The target is a Peptidase S24/S26A/S26B/S26C domain-containing protein from Beggiatoa.

Target sequence: MSEPSTFFWLTMTSGSMMPLMPPQAKIGVHVIAKTALQMGDIAVFIAENKLIAHRVLRIETDGFWQCGDTNLSASKILYAQLIGKVEQIQTVKNTRFLKKSVYLQRSIARCNHFIVRLYPRYPRFSLFLHHLKYYVLKGLFH

Starting nanobody (VHH), numbered sequentially along the chain: DVQLVESGGGLVQPGGSLRLSCAASESISSSTLMAWYRQGPGEQRELVAVIYGSDITGYADSVKGRFTISRDNAKNMVYLLMSNLRPEDTAVYYCNRPRAEPWGQGTQVTVSS

This is the structural model for those sequences.
Amino acid sequence: MSEPSTFFWLTMTSGSMMPLMPPQAKIGVHVIAKTALQMGDIAVFIAENKLIAHRVLRIETDGFWQCGDTNLSASKILYAQLIGKVEQIQTVKNTRFLKKSVYLQRSIARCNHFIVRLYPRYPRFSLFLHHLKYYVLKGLFH
Amino acid sequence: DVQLVESGGGLVQPGGSLRLSCAASESISSSTLMAWYRQGPGEQRELVAVIYGSDITGYADSVKGRFTISRDNAKNMVYLLMSNLRPEDTAVYYCNRPRAEPWGQGTQVTVSS
């Protein structure tokens, strides 16, 4: 309970990170410097007066590209908007620590990035891949 | 050592409003992230609102549209204006910088019919 002020909890209502983060999941967030953010992390940032938790797809010098796991388009966020990264996810069923699945998190990000880049030109095929990804992950995060 | 003291809590009816204040013992840089947190009975301490600079703000989904965070750097103050309060907003409210220690005593907000 006496957690450092570099760590805080949020309750998320969005389904954009399904199936890993269902609505009403509680996420433990660690405040980080921009140099600690990596592809595959779930970044928490300010946009449109909201706190948003989305997956990092690509790191750049002034910011990062991100997308929700259930979304089909990415956008760039500047490091000034960055709060921290998700360290753990608590649901009614379980608690997951993301550091224990770094390679899986990176694989999800690579898959998301491919689908997002493919979507404008091949939307039907991208949607097929997107649904297949979702069902595989749903089995993994039951 | 910057000390942060919360005040302005109290008992209020549902639908009511309160303004919480956070007084800093010395000047805090406008480039420092300031935040309000809350902890309900038996609950984990959660982030409610953040402010970076003078006008970059973010809110937890549960309070968006009802709460407003602001700061007055000339007075070393951070505020949380709470409107349309609900019983689930009942908690001890804390102000802090996300990298700073220690936590203050907080200010109790009780929303009860």

All structures and mutation effects described here come from computation, and none has been measured in an experiment.

What does P98F, in the nanobody's CDR3 loop, do to the starting design?

Result: The mutant ranks lower. P98 only grazes target S5 and V31, whereas the phenylalanine rests against target V31 and I83. An aromatic ring suits these hydrophobic strand residues, but the nanobody also docks differently, so the local gain may come at the expense of the overall fit. The starting design remains the baseline.

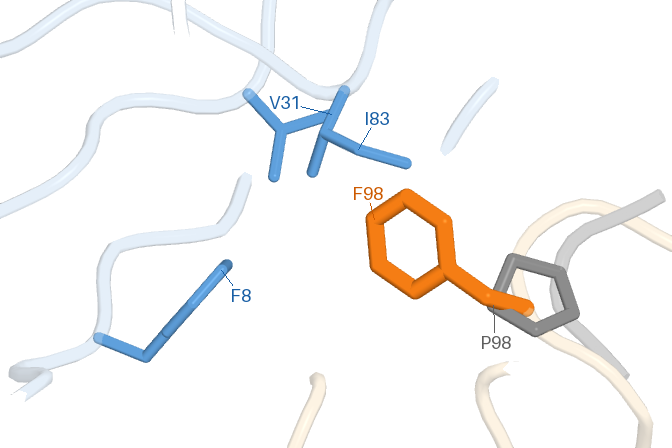
P98F beside target F8, V31 and I83, with the binders superimposed, the old side chain in gray, the new one in orange and target residues in blue. Only one of the repeated predictions is pictured each time, with dashes for its possible hydrogen bonds; the description keeps to bonds found in a majority of the models.

What happens when E101G removes an acidic side chain from CDR3?

Result: Predicted affinity increases. E101 makes only marginal contact with target E3 and S5, in the N-terminal loop, and the glycine keeps a faint contact with S5. No new interaction accounts for the gain. Removing a negative charge near target E3 may relieve repulsion, or glycine may let CDR3 settle more easily. E101G joins the baseline.

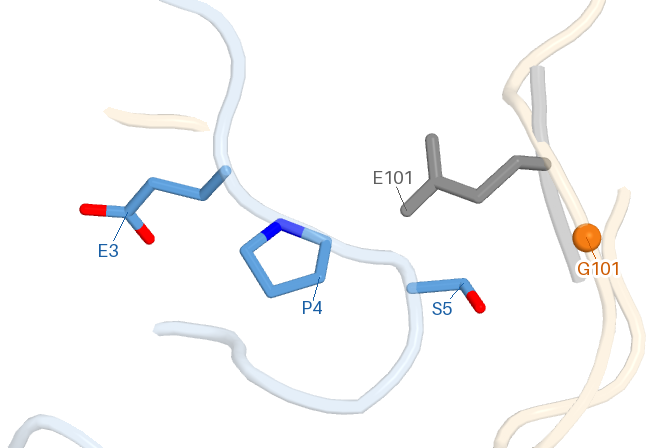
E101G with target E3, P4 and S5.

How does the design respond to G58L, which adds a branched hydrophobic side chain to CDR2?

Result: It ranks far worse. G58 lies at the edge of contact with target I46, N49, K50 and L51, and with leucine the nanobody can no longer be placed reliably. Its neighbors T57 and Y59 hydrogen-bond to this part of the target through their backbones, so a side chain between them probably disturbs a close approach of the two chains. Glycine stays.

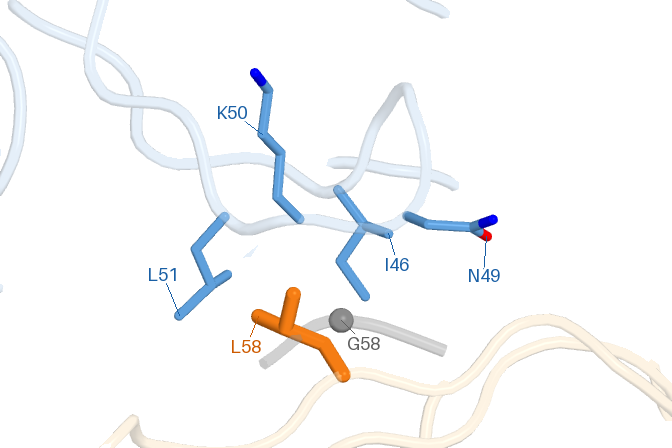
G58L with target I46, N49, K50 and L51.

What is the effect of P98W, which puts the largest aromatic side chain into CDR3?

Result: The mutation is predicted to destabilize the complex greatly. In the current baseline, P98 sits against target V31, while the tryptophan mutant has no dependable binding arrangement. The indole may be hard to accommodate, and the loop also loses the backbone restraint of proline. The baseline is unchanged.

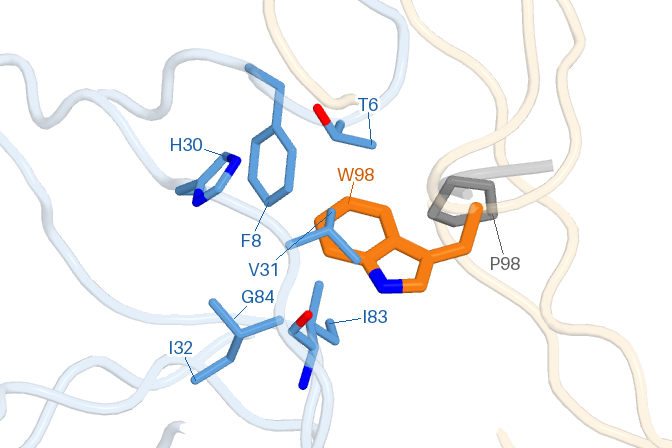
P98W overlaid on the baseline, with target T6, F8, H30, V31, I32, I83 and G84.

What about combining T57D in CDR2 with P98T in CDR3?

Result: The double mutant ranks far lower. In the baseline, T57 hydrogen-bonds to target N49 through both backbone and side chain, and P98 contacts target V31. With both replaced, the model cannot settle on a docking position. This mutant alone cannot show how much each mutation contributes, and neither is kept.

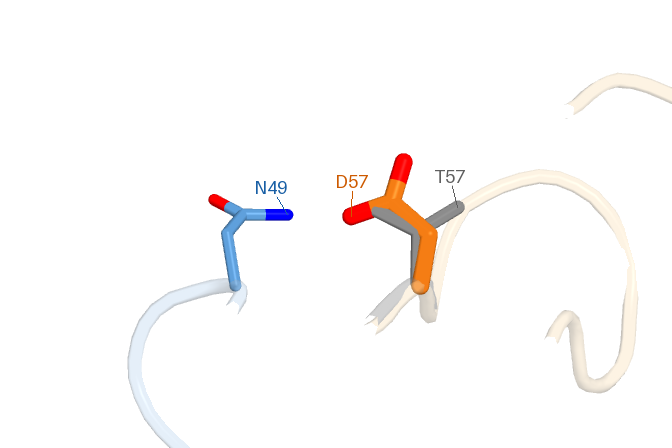
The T57D mutation overlaid on the baseline, with target N49.

How does P98G, which trades the most constrained residue for the most flexible, affect the design?

Result: Predicted affinity decreases sharply. Glycine has no side chain to replace the proline's contact with target V31, and no trustworthy complex emerges. Excess bulk cannot be the cause here, which suggests that proline itself contributes, perhaps by holding CDR3 in shape. P98 is retained.

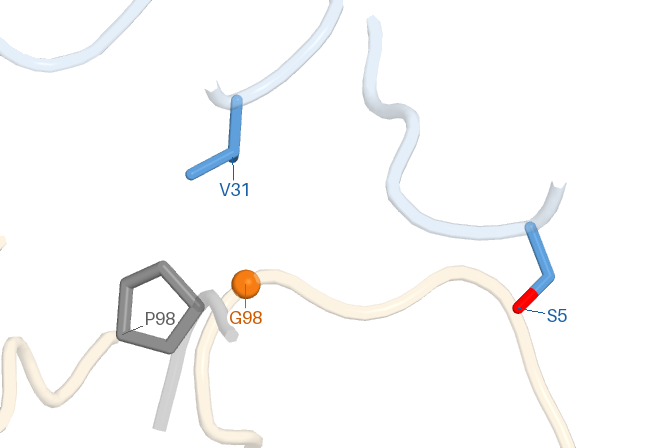
P98G with target S5 and V31.

What if P98R places a long, positively charged side chain there?

Result: The modelled interface deteriorates markedly. The arginine finds no consistent partner on the target, and the packing against target V31 is gone. The nanobody shifts, losing the backbone hydrogen bond from T57 to target N49 and the contact of framework W103 with target S5. A charge is probably a poor match for valine, and the disturbance reaches as far as CDR2. The mutation is discarded.

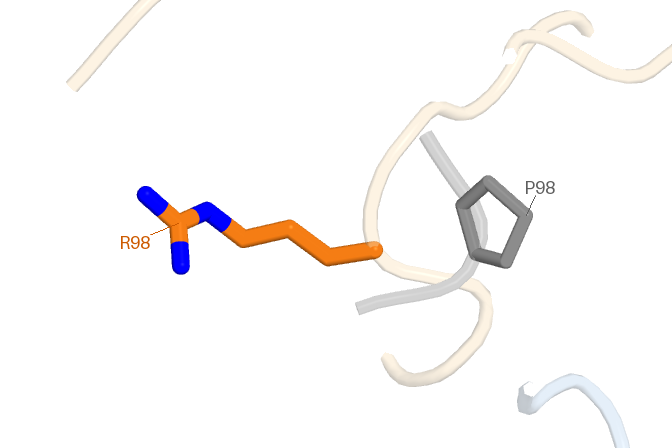
P98R in the superimposed binders, with no target residue near enough to draw.

What does Y59V do, replacing an aromatic CDR2 residue with a small branched one?

Result: The mutant ranks worse. Y59 forms backbone-to-backbone hydrogen bonds with target N49 and L51, but valine only brushes those residues, and T57 loses its backbone bond to N49 as well. Although these bonds involve the main chain, the tyrosine side chain appears to help hold that chain in position. Tyrosine stays.

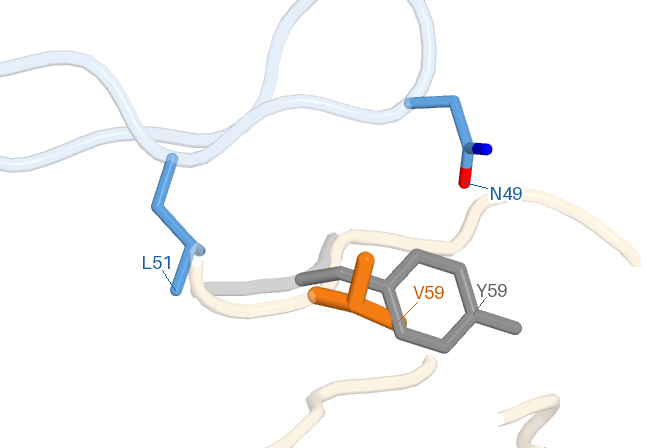
Y59V with target N49 and L51.

How do L33Y in CDR1 and P98S in CDR3 fare together?

Result: They are predicted to destabilize the complex substantially. L33 has no persistent target contact in this baseline, and the tyrosine reaches target I83. Serine, however, only skims target T6 and V31, where proline lies firmly against V31. Framework E46 also loses its packing with target W9, and T57 its backbone bond to target N49. The added contact evidently does not compensate, though the effects of the two mutations cannot be separated. Both are dropped.

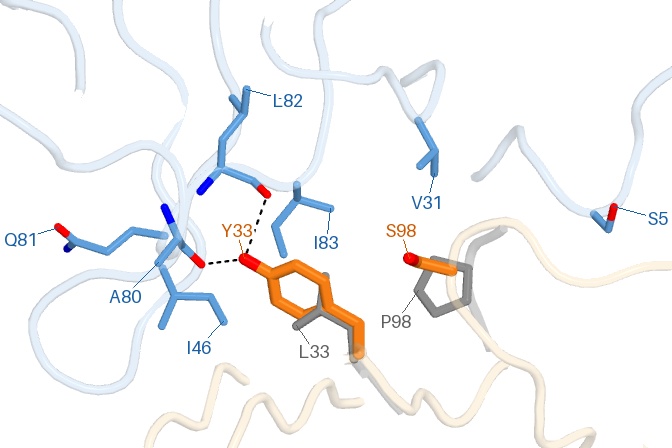
L33Y and P98S with target S5, V31, I46, A80, Q81, L82 and I83.

What follows from T57I, which keeps a branched side chain in CDR2 but removes its hydroxyl?

Result: The ranking is about the same. The hydrogen bonds to target N49 give way to light contacts with target I46, N49 and K50, and the nanobody moves. Framework Y37 trades target F8 for T6, Q44 trades packing with target W9 for a hydrogen bond to S5, and L33 meets target Q81. Framework R45 loses its backbone pairing with W9. The gains and losses seem to cancel, and the baseline keeps T57.

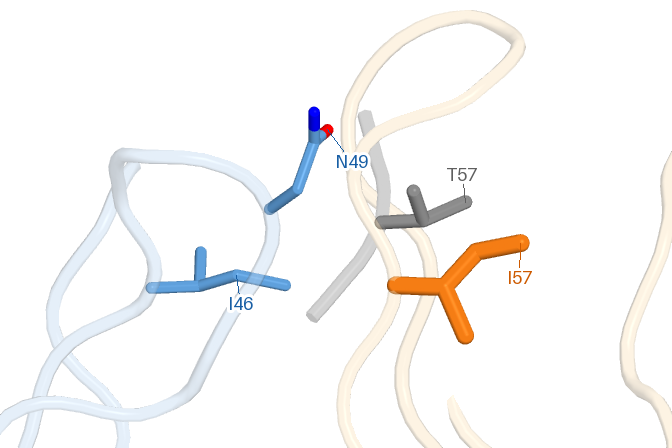
T57I with target I46 and N49.

Where does P98N, with a small polar amide in CDR3, place the design?

Result: It ranks much lower than the baseline. The proline's contact with target V31 has no identifiable replacement, because the mutant's placement is too uncertain to interpret. Asparagine offers neither a nonpolar ring nor a restrained backbone, and either loss could matter. The mutation is not carried forward.

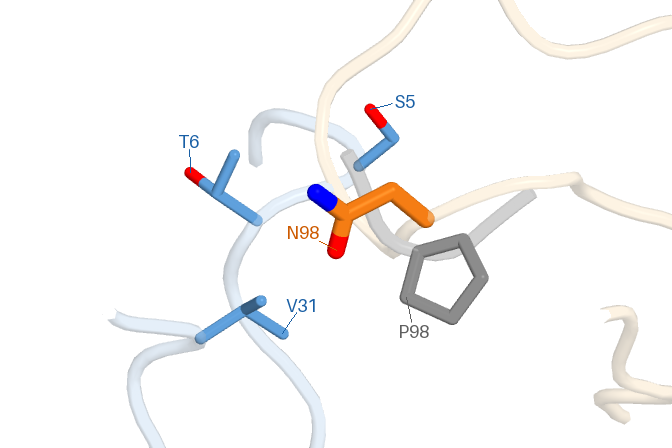
P98N overlaid on the baseline, with target S5, T6 and V31.

What does T57D do on its own?

Result: Predicted affinity decreases steeply. Where threonine hydrogen-bonds to target N49, aspartate leaves the nanobody without a credible docking position, so this mutation is damaging even without P98T. Isoleucine gives up the same hydrogen bonds at little cost, so their loss is unlikely to be the whole explanation. The negative charge, which is costly to remove from water, is a plausible cause. T57 remains.

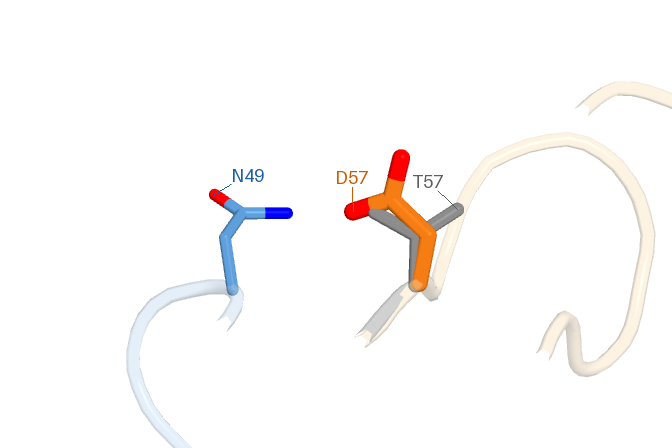
T57D alone, overlaid on the baseline beside target N49.

What happens when Y59S makes this CDR2 position small and polar?

Result: The mutant ranks far worse. The baseline pairs the backbone of Y59 with target N49 and L51, whereas the serine mutant yields no reliable complex. Serine could in principle make the same main-chain bonds. Taken with the milder loss for valine, this suggests that a bulky, largely nonpolar side chain supports the local structure. The baseline keeps Y59.

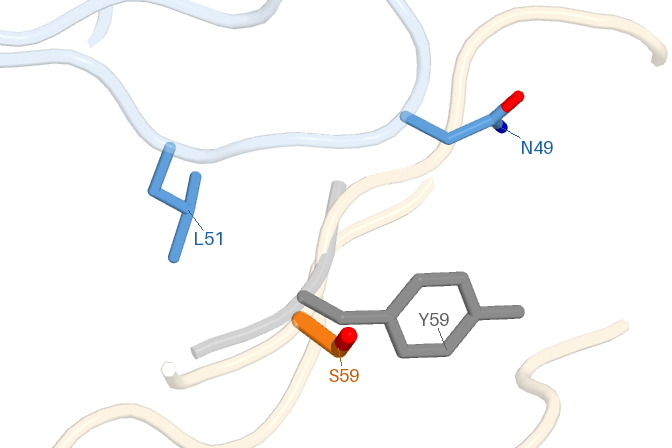
Y59S overlaid on the baseline, with target N49 and L51.

How does D55G, which removes a carboxylate from CDR2, change the complex?

Result: The modelled interface improves. Neither aspartate nor glycine makes lasting contact with the target, so the effect appears indirect. Nearby Y52 now lies against target I46 and hydrogen-bonds to the backbone of target A80, while P98 loses its packing with target V31. Glycine may allow a turn that presents Y52 more favorably, although removing the charge could also contribute. D55G joins E101G in the baseline.

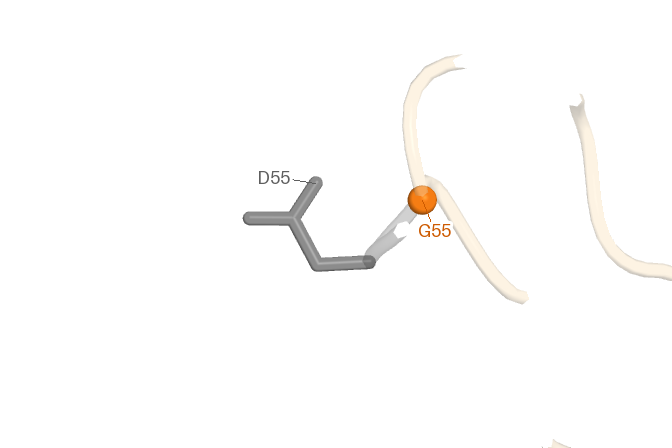
D55G, with no target residue near enough to draw.

What comes of pairing Y52L in CDR2 with A100G in CDR3?

Result: The pair is predicted to stabilize the complex. Y52 contacts target I46 and I83 and hydrogen-bonds to the backbones of target A80 and L82, and leucine keeps only the hydrophobic contact with I46. A100 has no stable contact in the baseline, whereas the glycine backbone hydrogen-bonds to target S5. Meanwhile R99 loses a bond to the backbone of target I32. A closer fit of CDR3 to the target's N-terminal loop may outweigh these losses, but neither mutation can be credited separately. Both enter the baseline.

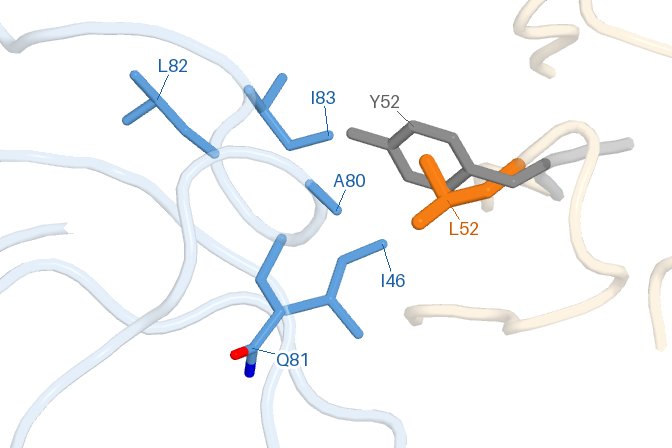
The Y52L mutation with target I46, A80, Q81, L82 and I83.

What is the outcome of G58S, a small polar addition to CDR2?

Result: The modelled interface deteriorates severely. Serine makes more contact than the lightly touching glycine, lying against target I46 and K50 and hydrogen-bonding to the backbones of target N49 and L51. However, the nanobody shifts. T57 loses its hydrogen bonds to N49 and E46 loses its packing with target W9, while N96 and W103 pick up contacts with target T6. As with leucine, a side chain here seems to disrupt the close fit of CDR2, even when it makes bonds of its own. G58 is kept.

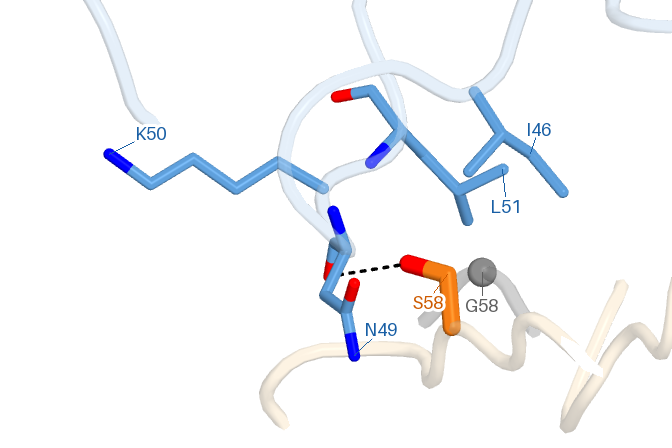
G58S with target I46, N49, K50 and L51.

How does P98Y, an aromatic ring bearing a hydroxyl, perform in CDR3?

Result: Predicted affinity decreases. P98 now only grazes target S5, T6 and V31. Tyrosine lies against target V31 and I83 and hydrogen-bonds to the I83 backbone, but neighboring R97 loses its backbone bond to target S5. As with phenylalanine, aromatic packing may partly repay the loss of proline's influence on loop shape. Proline stays.

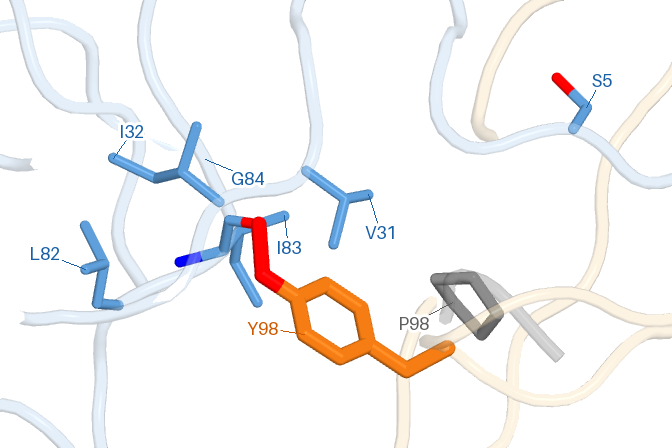
P98Y with target S5, V31, I32, L82, I83 and G84.

What does N96L do, exchanging an amide for a hydrophobic group of similar size at the start of CDR3?

Result: The mutant ranks lower. Both side chains sit against target S5, but with leucine, R97 loses its backbone bond to S5 and Y59 its packing with target N49. The polar asparagine may be the better neighbor for a serine, or may help orient the loop backbone. N96 is retained.

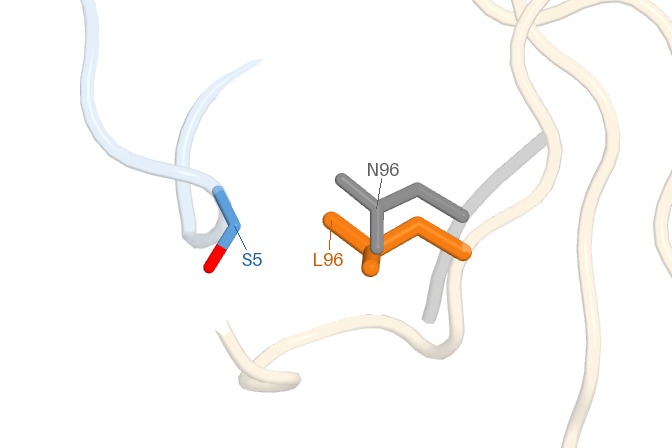
N96L with target S5.

Which design ranks highest overall?

It is the one carrying Y52L, D55G, A100G and E101G. It ranks far better than the starting design, and its interface is predicted with confidence.

Final sequence: DVQLVESGGGLVQPGGSLRLSCAASESISSSTLMAWYRQGPGEQRELVAVILGSGITGYADSVKGRFTISRDNAKNMVYLLMSNLRPEDTAVYYCNRPRGGPWGQGTQVTVSS

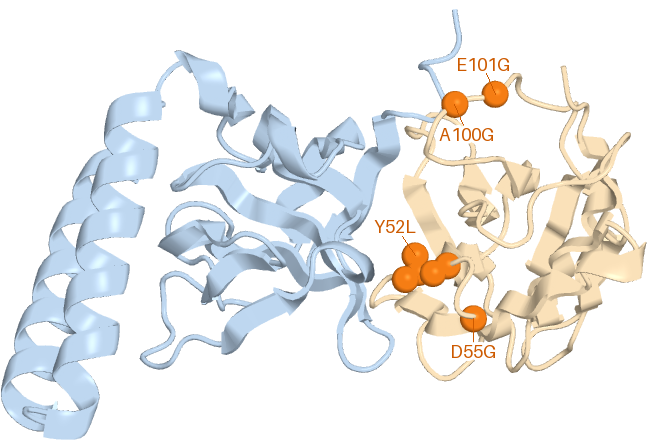
The whole final complex, with the target in pale blue, the nanobody in pale orange and the side chains that differ from the start as orange spheres.

What does this target want from a binder?

The predictions favor an interface built from the nanobody's framework as well as its loops. Framework R45 and L47 pair their backbones with target W9, while Q44 and E46 lie against it. Aromatic Y37 covers target F8, and aliphatic L47 meets target F8, L10 and L51. Polar side chains add hydrogen bonds, from Q44 to target Q90 and from D61 to target T13. These framework positions are not mutated, so their roles rest on the modelled contacts alone.

In CDR2, the predictions favor close backbone contact with target N49 and L51, supported by glycine at 58 and tyrosine at 59. Position 57 accepts threonine, or isoleucine with altered docking, but not aspartate. The nonpolar V50 and L52 cover target I46, and glycine is preferred to aspartate at 55.

In CDR3, they favor a backbone that can approach target S5, with hydrogen bonds from R97, G100 and G101, flanked by the polar N96 and framework W103. Proline at 98 outranks every replacement tried, despite its modest contacts.

The changes to avoid, by these predictions, are adding a side chain at 58, shrinking Y59, placing a negative charge at 57, putting leucine at 96 and replacing P98. Extra contacts at one residue are a poor guide to predicted affinity when they come with a shifted nanobody or lost backbone bonds to target N49 and S5.